Tuning a nanobody against a fungal EthD domain

The starting design is a 116-residue nanobody that uses all three CDR loops against an EthD domain-containing protein from Leotiomycetes. Its structures and those of its mutants are models, so every effect on binding is a prediction, not a measurement.

Target sequence: MSFKVTVMYPNKLDTVFNMEHYLSNHMPLAEKIWGPLGLLNWELVEVVAGVDGKQSTFSVVNILTWNDGASYSAALKADDAARIFEDLPLVCNHEPIFVAGNVVARG

Starting nanobody: QVQLQESGGGLVQPGGSLRLSCAASGDISLVYIMGWYRQSPGKQRELVATISKRGRTRHVYSVKGRFTISRENAKNAWYLQMNSLKPEDTGVYYCHAWDPREGTSWGQGTQVTVSS

This is the structural model for those sequences.
Amino acid sequence: MSFKVTVMYPNKLDTVFNMEHYLSNHMPLAEKIWGPLGLLNWELVEVVAGVDGKQSTFSVVNILTWNDGASYSAALKADDAARIFEDLPLVCNHEPIFVAGNVVARG
Amino acid sequence: QVQLQESGGGLVQPGGSLRLSCAASGDISLVYIMGWYRQSPGKQRELVATISKRGRTRHVYSVKGRFTISRENAKNAWYLQMNSLKPEDTGVYYCHAWDPREGTSWGQGTQVTVSS
């Protein structure tokens, strides 16, 4: 079972998310640095509304799949990880939230 | 948890200078973005400057050339040197830190007032 890291960008009234930069610059950089360190793939979700039609707490969600938790922990500490994180102000004017965990079941 | 404490705010005349300090404590091993924001009454908190773990700095246009962010790794501290202060620089200044595990942490704020 793989390890998932979900990155969630806030959905505030003044939130600006730069999708073009994310896809053209940020994620290619993350793949270059973290790919060799165990990042397997990612799936980007542009949130359009909450399930009930109300405004969602998050605007953009990126679901990252890693080899395992140890690989993820090591990748966060890698010297070049700073290059990925220092790019975040060009992605969004609000900082993201990370949650990380093991896949324990599939349907 | 990262804890942040600002110091160095005060009252200064236009054209004057102040140096803000932020001391960080707790587990700072994964703090990748450090910086300063400011807030004028009735407005949202806005970015002033950031410095990355690698030392890359960014300053917003309105302060570029006048303000300089720096850090001192041995002391787990970062600073905002503010020169050529203008009345529009008045506000509460917050140091901030971002860590992928904990998200954003804020200090309590320090008042900077620029007036004749």

Numbering is sequential along each chain, not an antibody scheme. CDR1 lies against the largely helical stretch from target Leu76 to Leu88, CDR2 gathers around target Glu86, and CDR3 reaches across to target Glu95, Pro96 and Phe98. Every change is made in the nanobody. Each mutant is built from and compared with the best design so far, and its changes are dropped unless stated otherwise.

1. Problem: Ile33 in CDR1 packs against target Leu88. What happens with glycine in place of Ile33? Solution: The result is a large predicted loss, and the mutant has no reliable modeled pose. Glycine probably leaves a gap beside the leucine and may also loosen the nanobody's backbone.

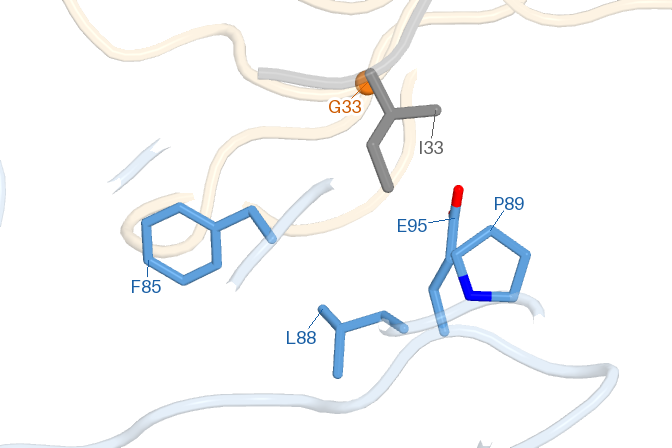
Glycine in place of Ile33 near target Phe85 and Leu88, with the old side chain gray, the new residue orange and the target's residues blue. In every panel, a dashed line is a polar contact in that particular model; the description keeps to bonds found in a majority of the models.

2. Problem: Tyr32 in CDR1 hydrogen-bonds to the backbone of target Leu76 and packs on Ala81, Ala82 and Phe85. Pro100 in CDR3 touches target Leu76, Phe85 and Phe98. How does a mutant fare with methionine in place of Tyr32 and phenylalanine in place of Pro100? Solution: It is expected to be a much weaker binder, and its placement is uncertain. Both new residues are hydrophobic, so shape may matter more than oiliness here, though either change could be responsible.

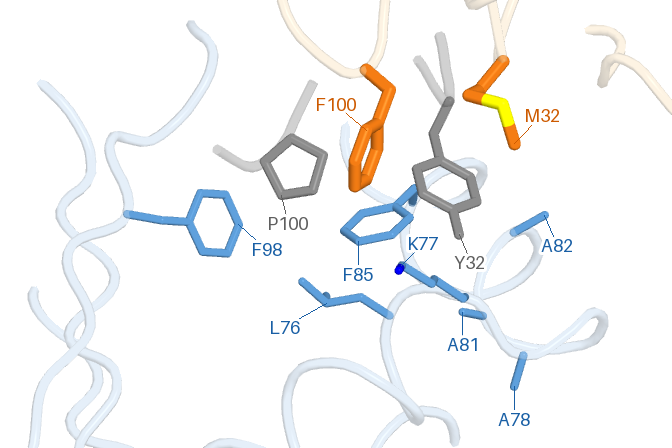
Methionine in place of Tyr32 and phenylalanine in place of Pro100, with target Leu76, Ala81, Ala82, Phe85 and Phe98.

3. Problem: Phenylalanine in place of Tyr32 keeps the ring but removes the hydroxyl. Does the hydrogen bond to target Leu76 matter? Solution: The change is predicted to be tolerated, with no clear gain, and is not kept. The ring still meets target Ala82 and Phe85 but leaves Ala81, while nanobody Ser52 gains packing on target Glu86. The hydrogen bond appears dispensable.

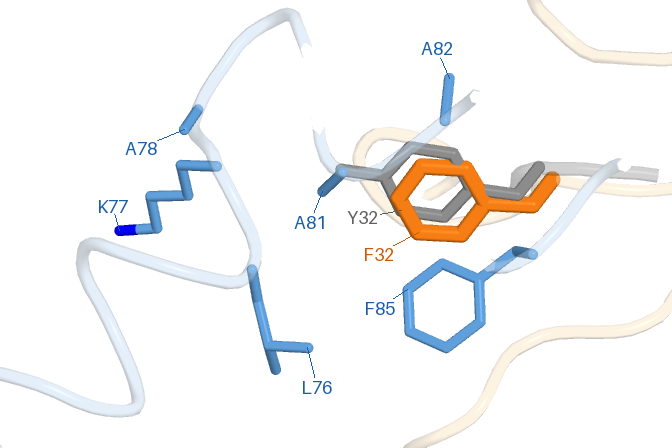
Phenylalanine in place of Tyr32, with target Leu76, Ala81, Ala82 and Phe85.

4. Problem: Leu30 in CDR1 rests on target Leu76 and Lys77. Trp98 in CDR3 contacts target Phe85, Leu88, Glu95, Pro96 and Phe98, and hydrogen-bonds to the Pro96 backbone. What follows from glycine in place of Leu30 and serine in place of Trp98? Solution: Predicted affinity decreases sharply, and no dependable pose emerges. Much nonpolar surface disappears, which is the likely cause, but this mutant alone cannot divide the blame.

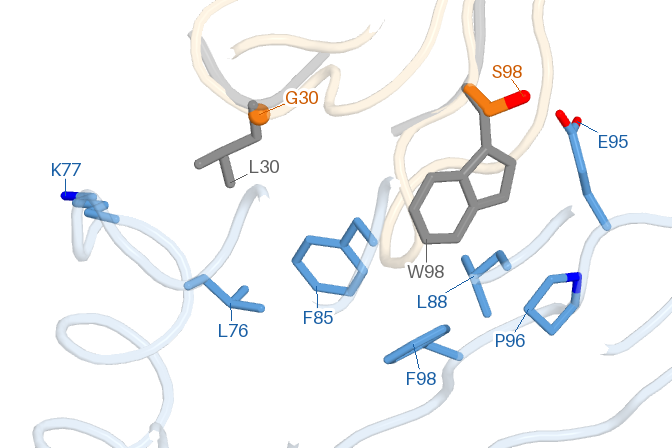
Glycine in place of Leu30 and serine in place of Trp98, laid onto the earlier design's pose, with target Leu76, Lys77, Phe85, Leu88 and Phe98.

5. Problem: Arg54 in CDR2 forms a salt bridge with target Glu86 and packs on Ala82 and Arg83, close to the latter's positive charge. What does lysine in place of Arg54 do? Solution: The mutant is disfavored by the calculation and cannot be placed with confidence. Charge alone seems insufficient. Arginine's flat guanidinium group can pair with a carboxylate and stack against neighbors in ways that lysine's amine cannot.

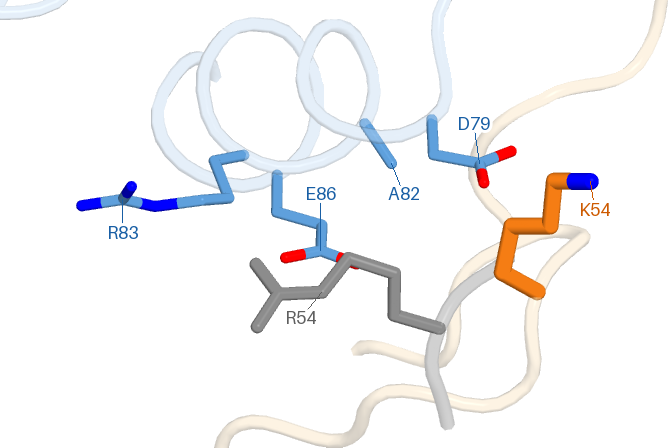
Lysine in place of Arg54, with target Ala82, Arg83 and Glu86.

6. Problem: Leu30 lies against target Leu76 and Lys77. What is the effect of glutamine in place of Leu30? Solution: This is a predicted loss, with no trustworthy pose to inspect. A polar amide is plausibly a poorer partner for the leucine and the hydrocarbon part of the lysine.

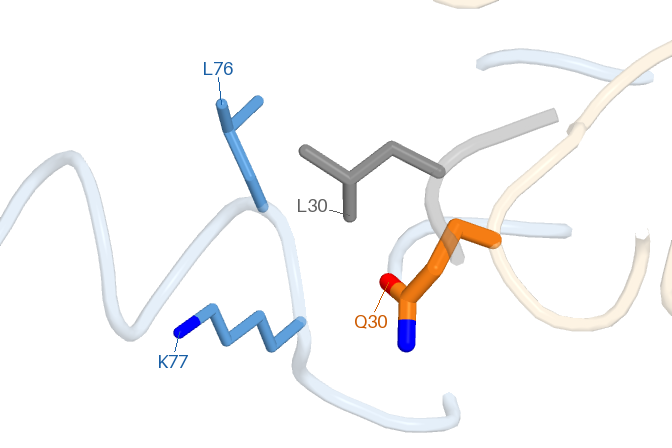
Glutamine in place of Leu30, laid onto the earlier design's pose, with target Leu76 and Lys77.

7. Problem: Arg54 is attracted to target Glu86 but sits near the like charge of Arg83. How does neutral glutamine in place of Arg54 fare? Solution: It is predicted to be severely damaging, more so than lysine, and the binding mode is unresolved. The salt bridge is probably worth more than any relief from repulsion.

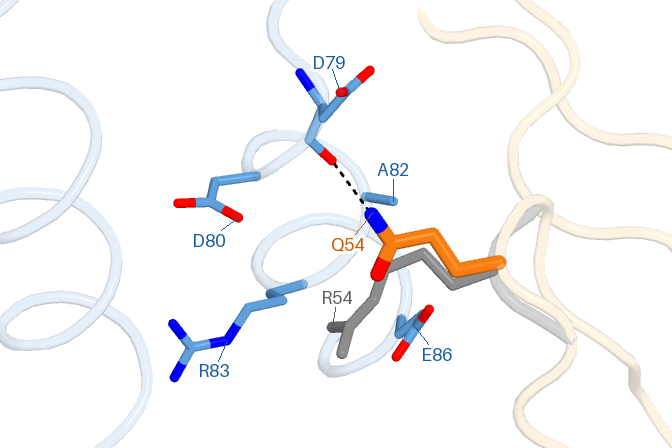
Glutamine in place of Arg54, with target Ala82, Arg83 and Glu86.

8. Problem: Aspartate in place of Leu30 brings a negative charge to the position that touches target Leu76 and Lys77. Which way does binding move? Solution: Predicted affinity decreases, and the model settles on no firm pose. Any attraction to the lysine apparently fails to repay the lost hydrophobic contact.

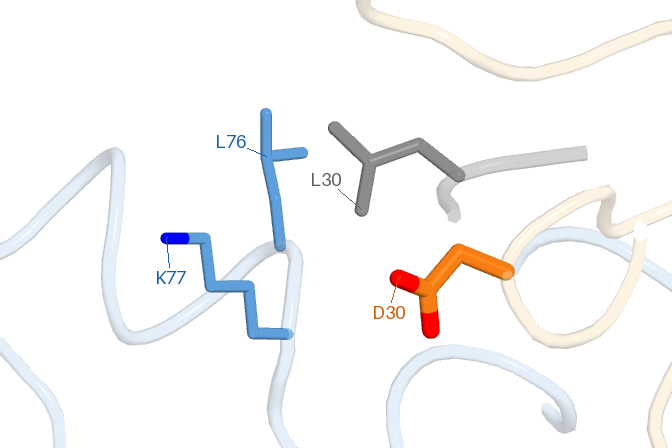
Aspartate in place of Leu30, laid onto the earlier design's pose, with target Leu76 and Lys77.

9. Problem: What does glycine in place of Leu30 do by itself, removing the side chain that meets target Leu76 and Lys77? Solution: The mutant is expected to be a weaker binder, and its pose is doubtful. Since no polar group is added, leucine's packing seems useful in its own right. The loss is smaller than in mutant 4, suggesting that serine at position 98 added harm there.

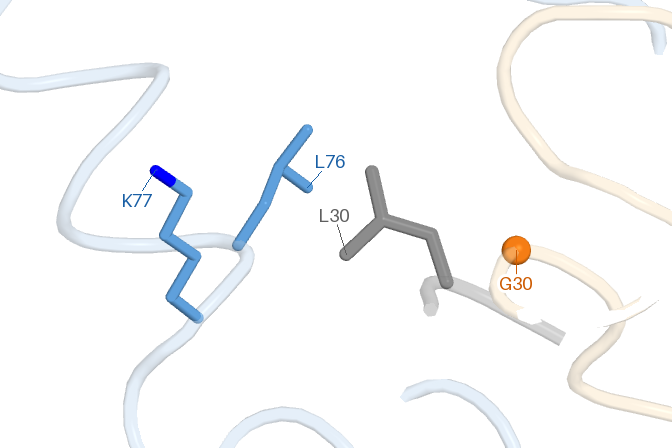
Glycine in place of Leu30, with target Leu76 and Lys77.

10. Problem: Asparagine is roughly leucine's shape, but polar. What comes of asparagine in place of Leu30, beside target Leu76 and Lys77? Solution: The calculation disfavors it and yields no convincing pose. Together with glutamine, aspartate and glycine, this points to a need for nonpolar bulk.

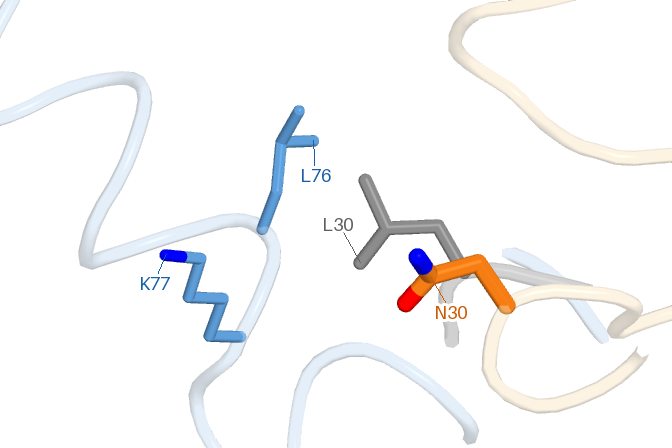
Asparagine in place of Leu30, with target Leu76 and Lys77.

11. Problem: Lys53 in CDR2 makes no lasting target contact, whereas Pro100 meets target Leu76, Phe85 and Phe98. What happens with glycine in place of Lys53 and valine in place of Pro100? Solution: There is a large predicted loss, with the arrangement of the complex left unclear. Valine lacks proline's backbone constraint, and glycine could loosen CDR2, but their effects cannot be separated.

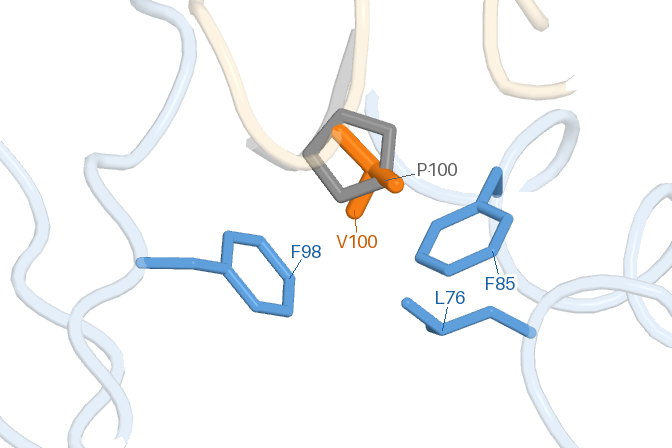
Valine in place of Pro100, with target Leu76, Phe85 and Phe98.

12. Problem: Trp98 spans target Phe85, Leu88, Glu95, Pro96 and Phe98 and hydrogen-bonds to the Pro96 backbone. How does glutamine in place of Trp98, also a hydrogen-bond donor, compare? Solution: Predicted affinity decreases steeply, and the mutant lacks a credible pose. A slim amide presumably cannot cover the hydrophobic patch beneath the broad indole ring.

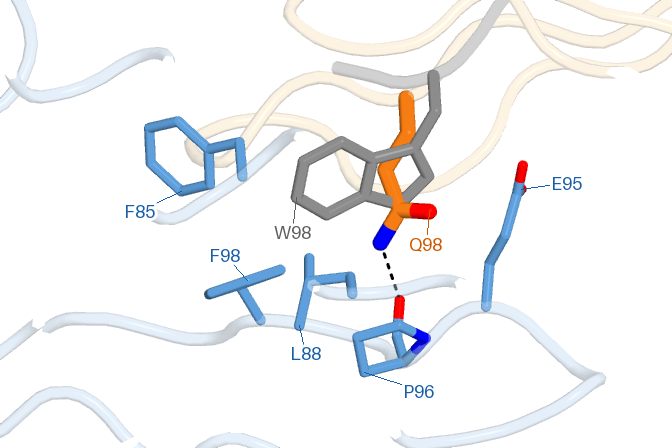
Glutamine in place of Trp98, with target Phe85, Leu88, Glu95, Pro96 and Phe98.

13. Problem: Arg56 in CDR2 packs against target Glu86 and forms a salt bridge with it. What is the result of leucine in place of Arg56? Solution: The mutant is expected to be a stronger binder and becomes the best design so far. Leucine still packs on Glu86, and nanobody Ser52 now does too. With Arg54 already pairing with that glutamate, a second positive charge may be less useful than a compact nonpolar neighbor.

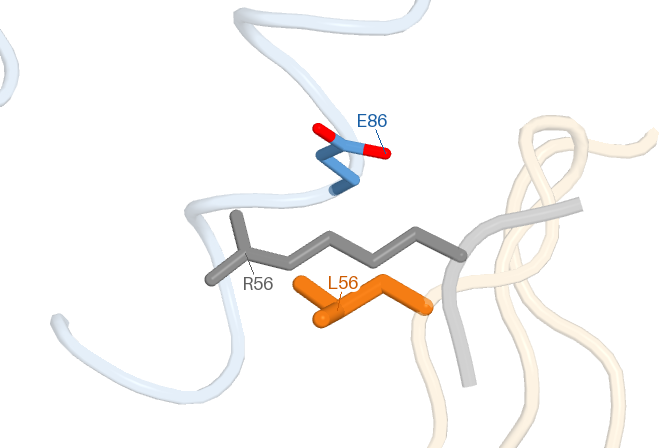
Leucine in place of Arg56, with target Glu86.

14. Problem: In the design now carrying Leu56, Pro100 sits against target Leu76, Phe85 and Phe98. What does glycine in place of Pro100 do? Solution: This change is predicted to be very damaging, leaving no secure pose. Glycine gives up both the ring's packing and its stiffening of CDR3. The same need for proline could underlie the losses in mutants 2 and 11.

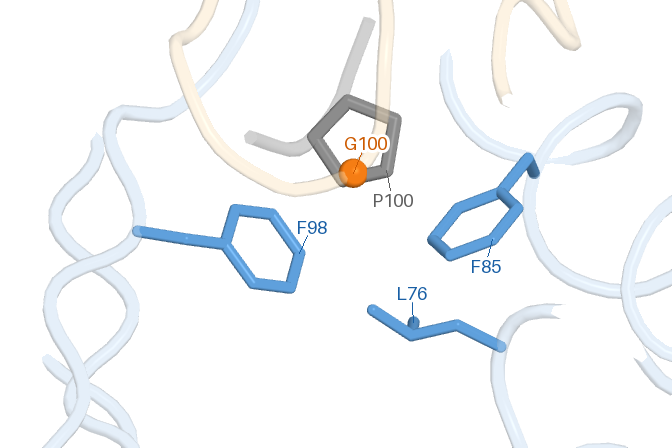
Glycine in place of Pro100, with target Leu76, Phe85 and Phe98.

15. Problem: Tyr32 still hydrogen-bonds to the backbone of target Leu76 and packs on Ala81, Ala82 and Phe85. How does phenylalanine in place of Tyr32 fare with Leu56 present? Solution: It gives a predicted gain and is carried forward. The ring keeps Ala81 this time, along with Ala82 and Phe85, although nanobody Leu30 loses target Lys77 and nanobody Pro100 loses target Leu76. A nonpolar ring may suit this surface, but the contacts do not fully explain the difference from mutant 3.

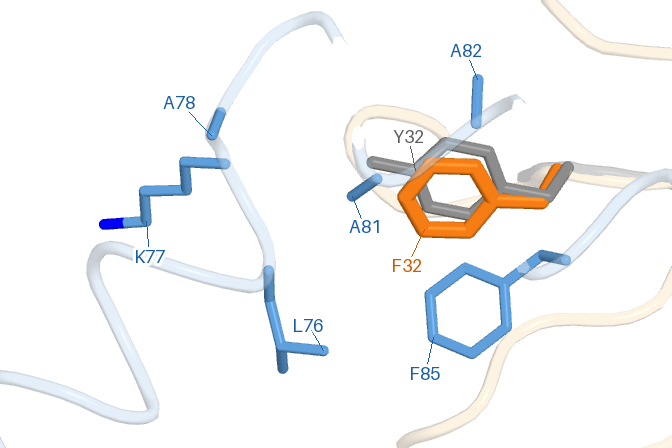
Phenylalanine in place of Tyr32, with target Leu76, Ala81, Ala82 and Phe85.

16. Problem: Asp99 in CDR3 lies between Trp98 and Pro100 and has no steady contact with the target. What follows from serine in place of Asp99? Solution: The change is predicted to be advantageous and joins Leu56 and Phe32 in the best design so far. Serine makes no steady contact either, but nanobody Pro100 regains target Leu76. The benefit is probably indirect, through the shape or charge of the loop.

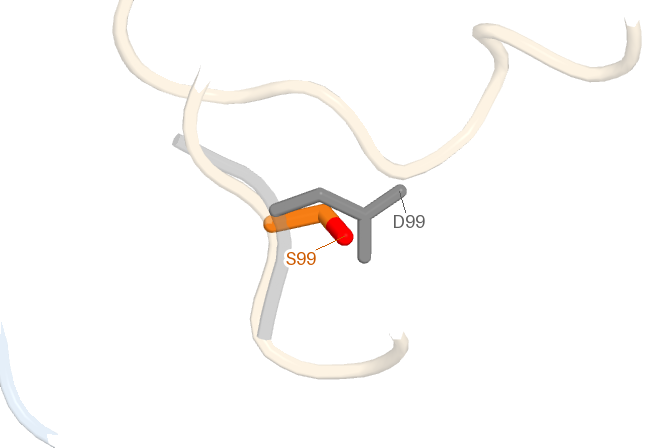
Serine in place of Asp99, with no target residue near enough to be drawn.

17. Problem: Ser52 in CDR2 hydrogen-bonds to and packs on target Glu86. Nanobody Trp98 covers the patch around target Phe85, Leu88 and Phe98 and bonds to the Pro96 backbone. What happens with tyrosine in place of Ser52 and phenylalanine in place of Trp98? Solution: The mutant is strongly disfavored by the calculation, and its pose cannot be trusted. Tyrosine may crowd the glutamate, while phenylalanine is smaller than tryptophan and lacks its hydrogen-bond donor. Either or both could be at fault.

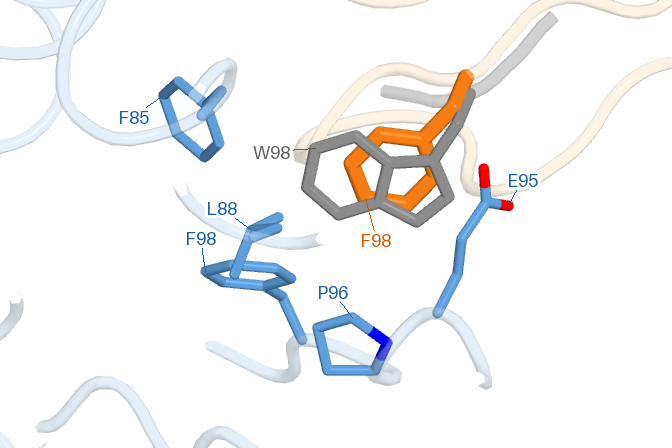
Phenylalanine in place of the nanobody's Trp98, with target Phe85, Leu88, Glu95, Pro96 and Phe98.

18. Problem: In CDR3, Glu102 has no persistent target contact, and Thr104 hydrogen-bonds to target Glu95. What is the effect of aspartate in place of Glu102 and alanine in place of Thr104? Solution: Predicted affinity increases, and both changes are kept. Asp102 likewise makes no steady contact, and Ala104 only grazes Glu95, which remains hydrogen-bonded to nanobody His96. The contacts do not account for the gain, and neither change can be credited alone.

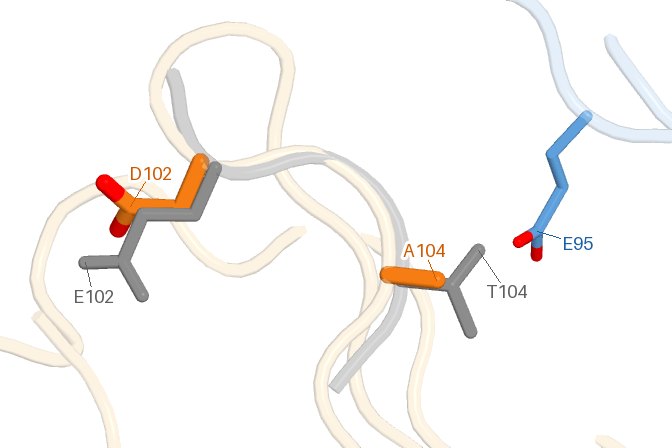
Aspartate in place of Glu102 and alanine in place of Thr104, with target Glu95.

Mutant 18 is the best design overall, carrying Phe32, Leu56, Ser99, Asp102 and Ala104. It has a confidently modeled interface and is expected to be a much stronger binder than the starting design.

Final nanobody: QVQLQESGGGLVQPGGSLRLSCAASGDISLVFIMGWYRQSPGKQRELVATISKRGLTRHVYSVKGRFTISRENAKNAWYLQMNSLKPEDTGVYYCHAWSPRDGASWGQGTQVTVSS

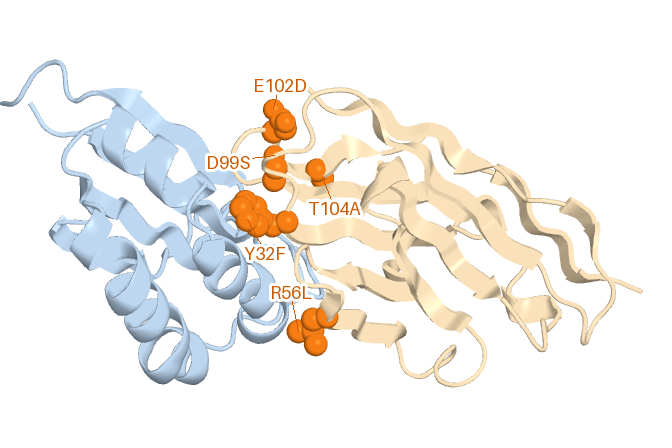
The whole final complex, with the target pale blue, the nanobody pale orange and the side chains that differ from the start as orange spheres.

Against the target's hydrophobic surface of Leu76, Phe85, Leu88 and Phe98, the predictions favor well-shaped nonpolar side chains. The nanobody's Trp98 supplies a broad ring and a backbone hydrogen bond, Pro100 a compact rigid ring, Leu30 a partner for target Leu76, and Phe32 an aromatic face for target Ala81, Ala82 and Phe85. Isoleucine is favored over glycine at position 33, although it has no steady contact in the final model.

Around target Glu86, the predictions favor arginine at nanobody position 54 for the salt bridge and leucine at 56 for packing. In the final model, nanobody Ser52 hydrogen-bonds to that glutamate, and Arg58 bonds to its backbone while packing on target Pro89. At target Glu95, the hydrogen bond from nanobody His96 persists, while the one from Thr104 appears expendable.

The predictions argue against polar residues at nanobody position 30, glycine at 30, 33 or 100, lysine or glutamine at 54, and smaller side chains at 98. They leave room to trade away some polar contacts and to adjust CDR3 residues that do not touch the target, such as position 99.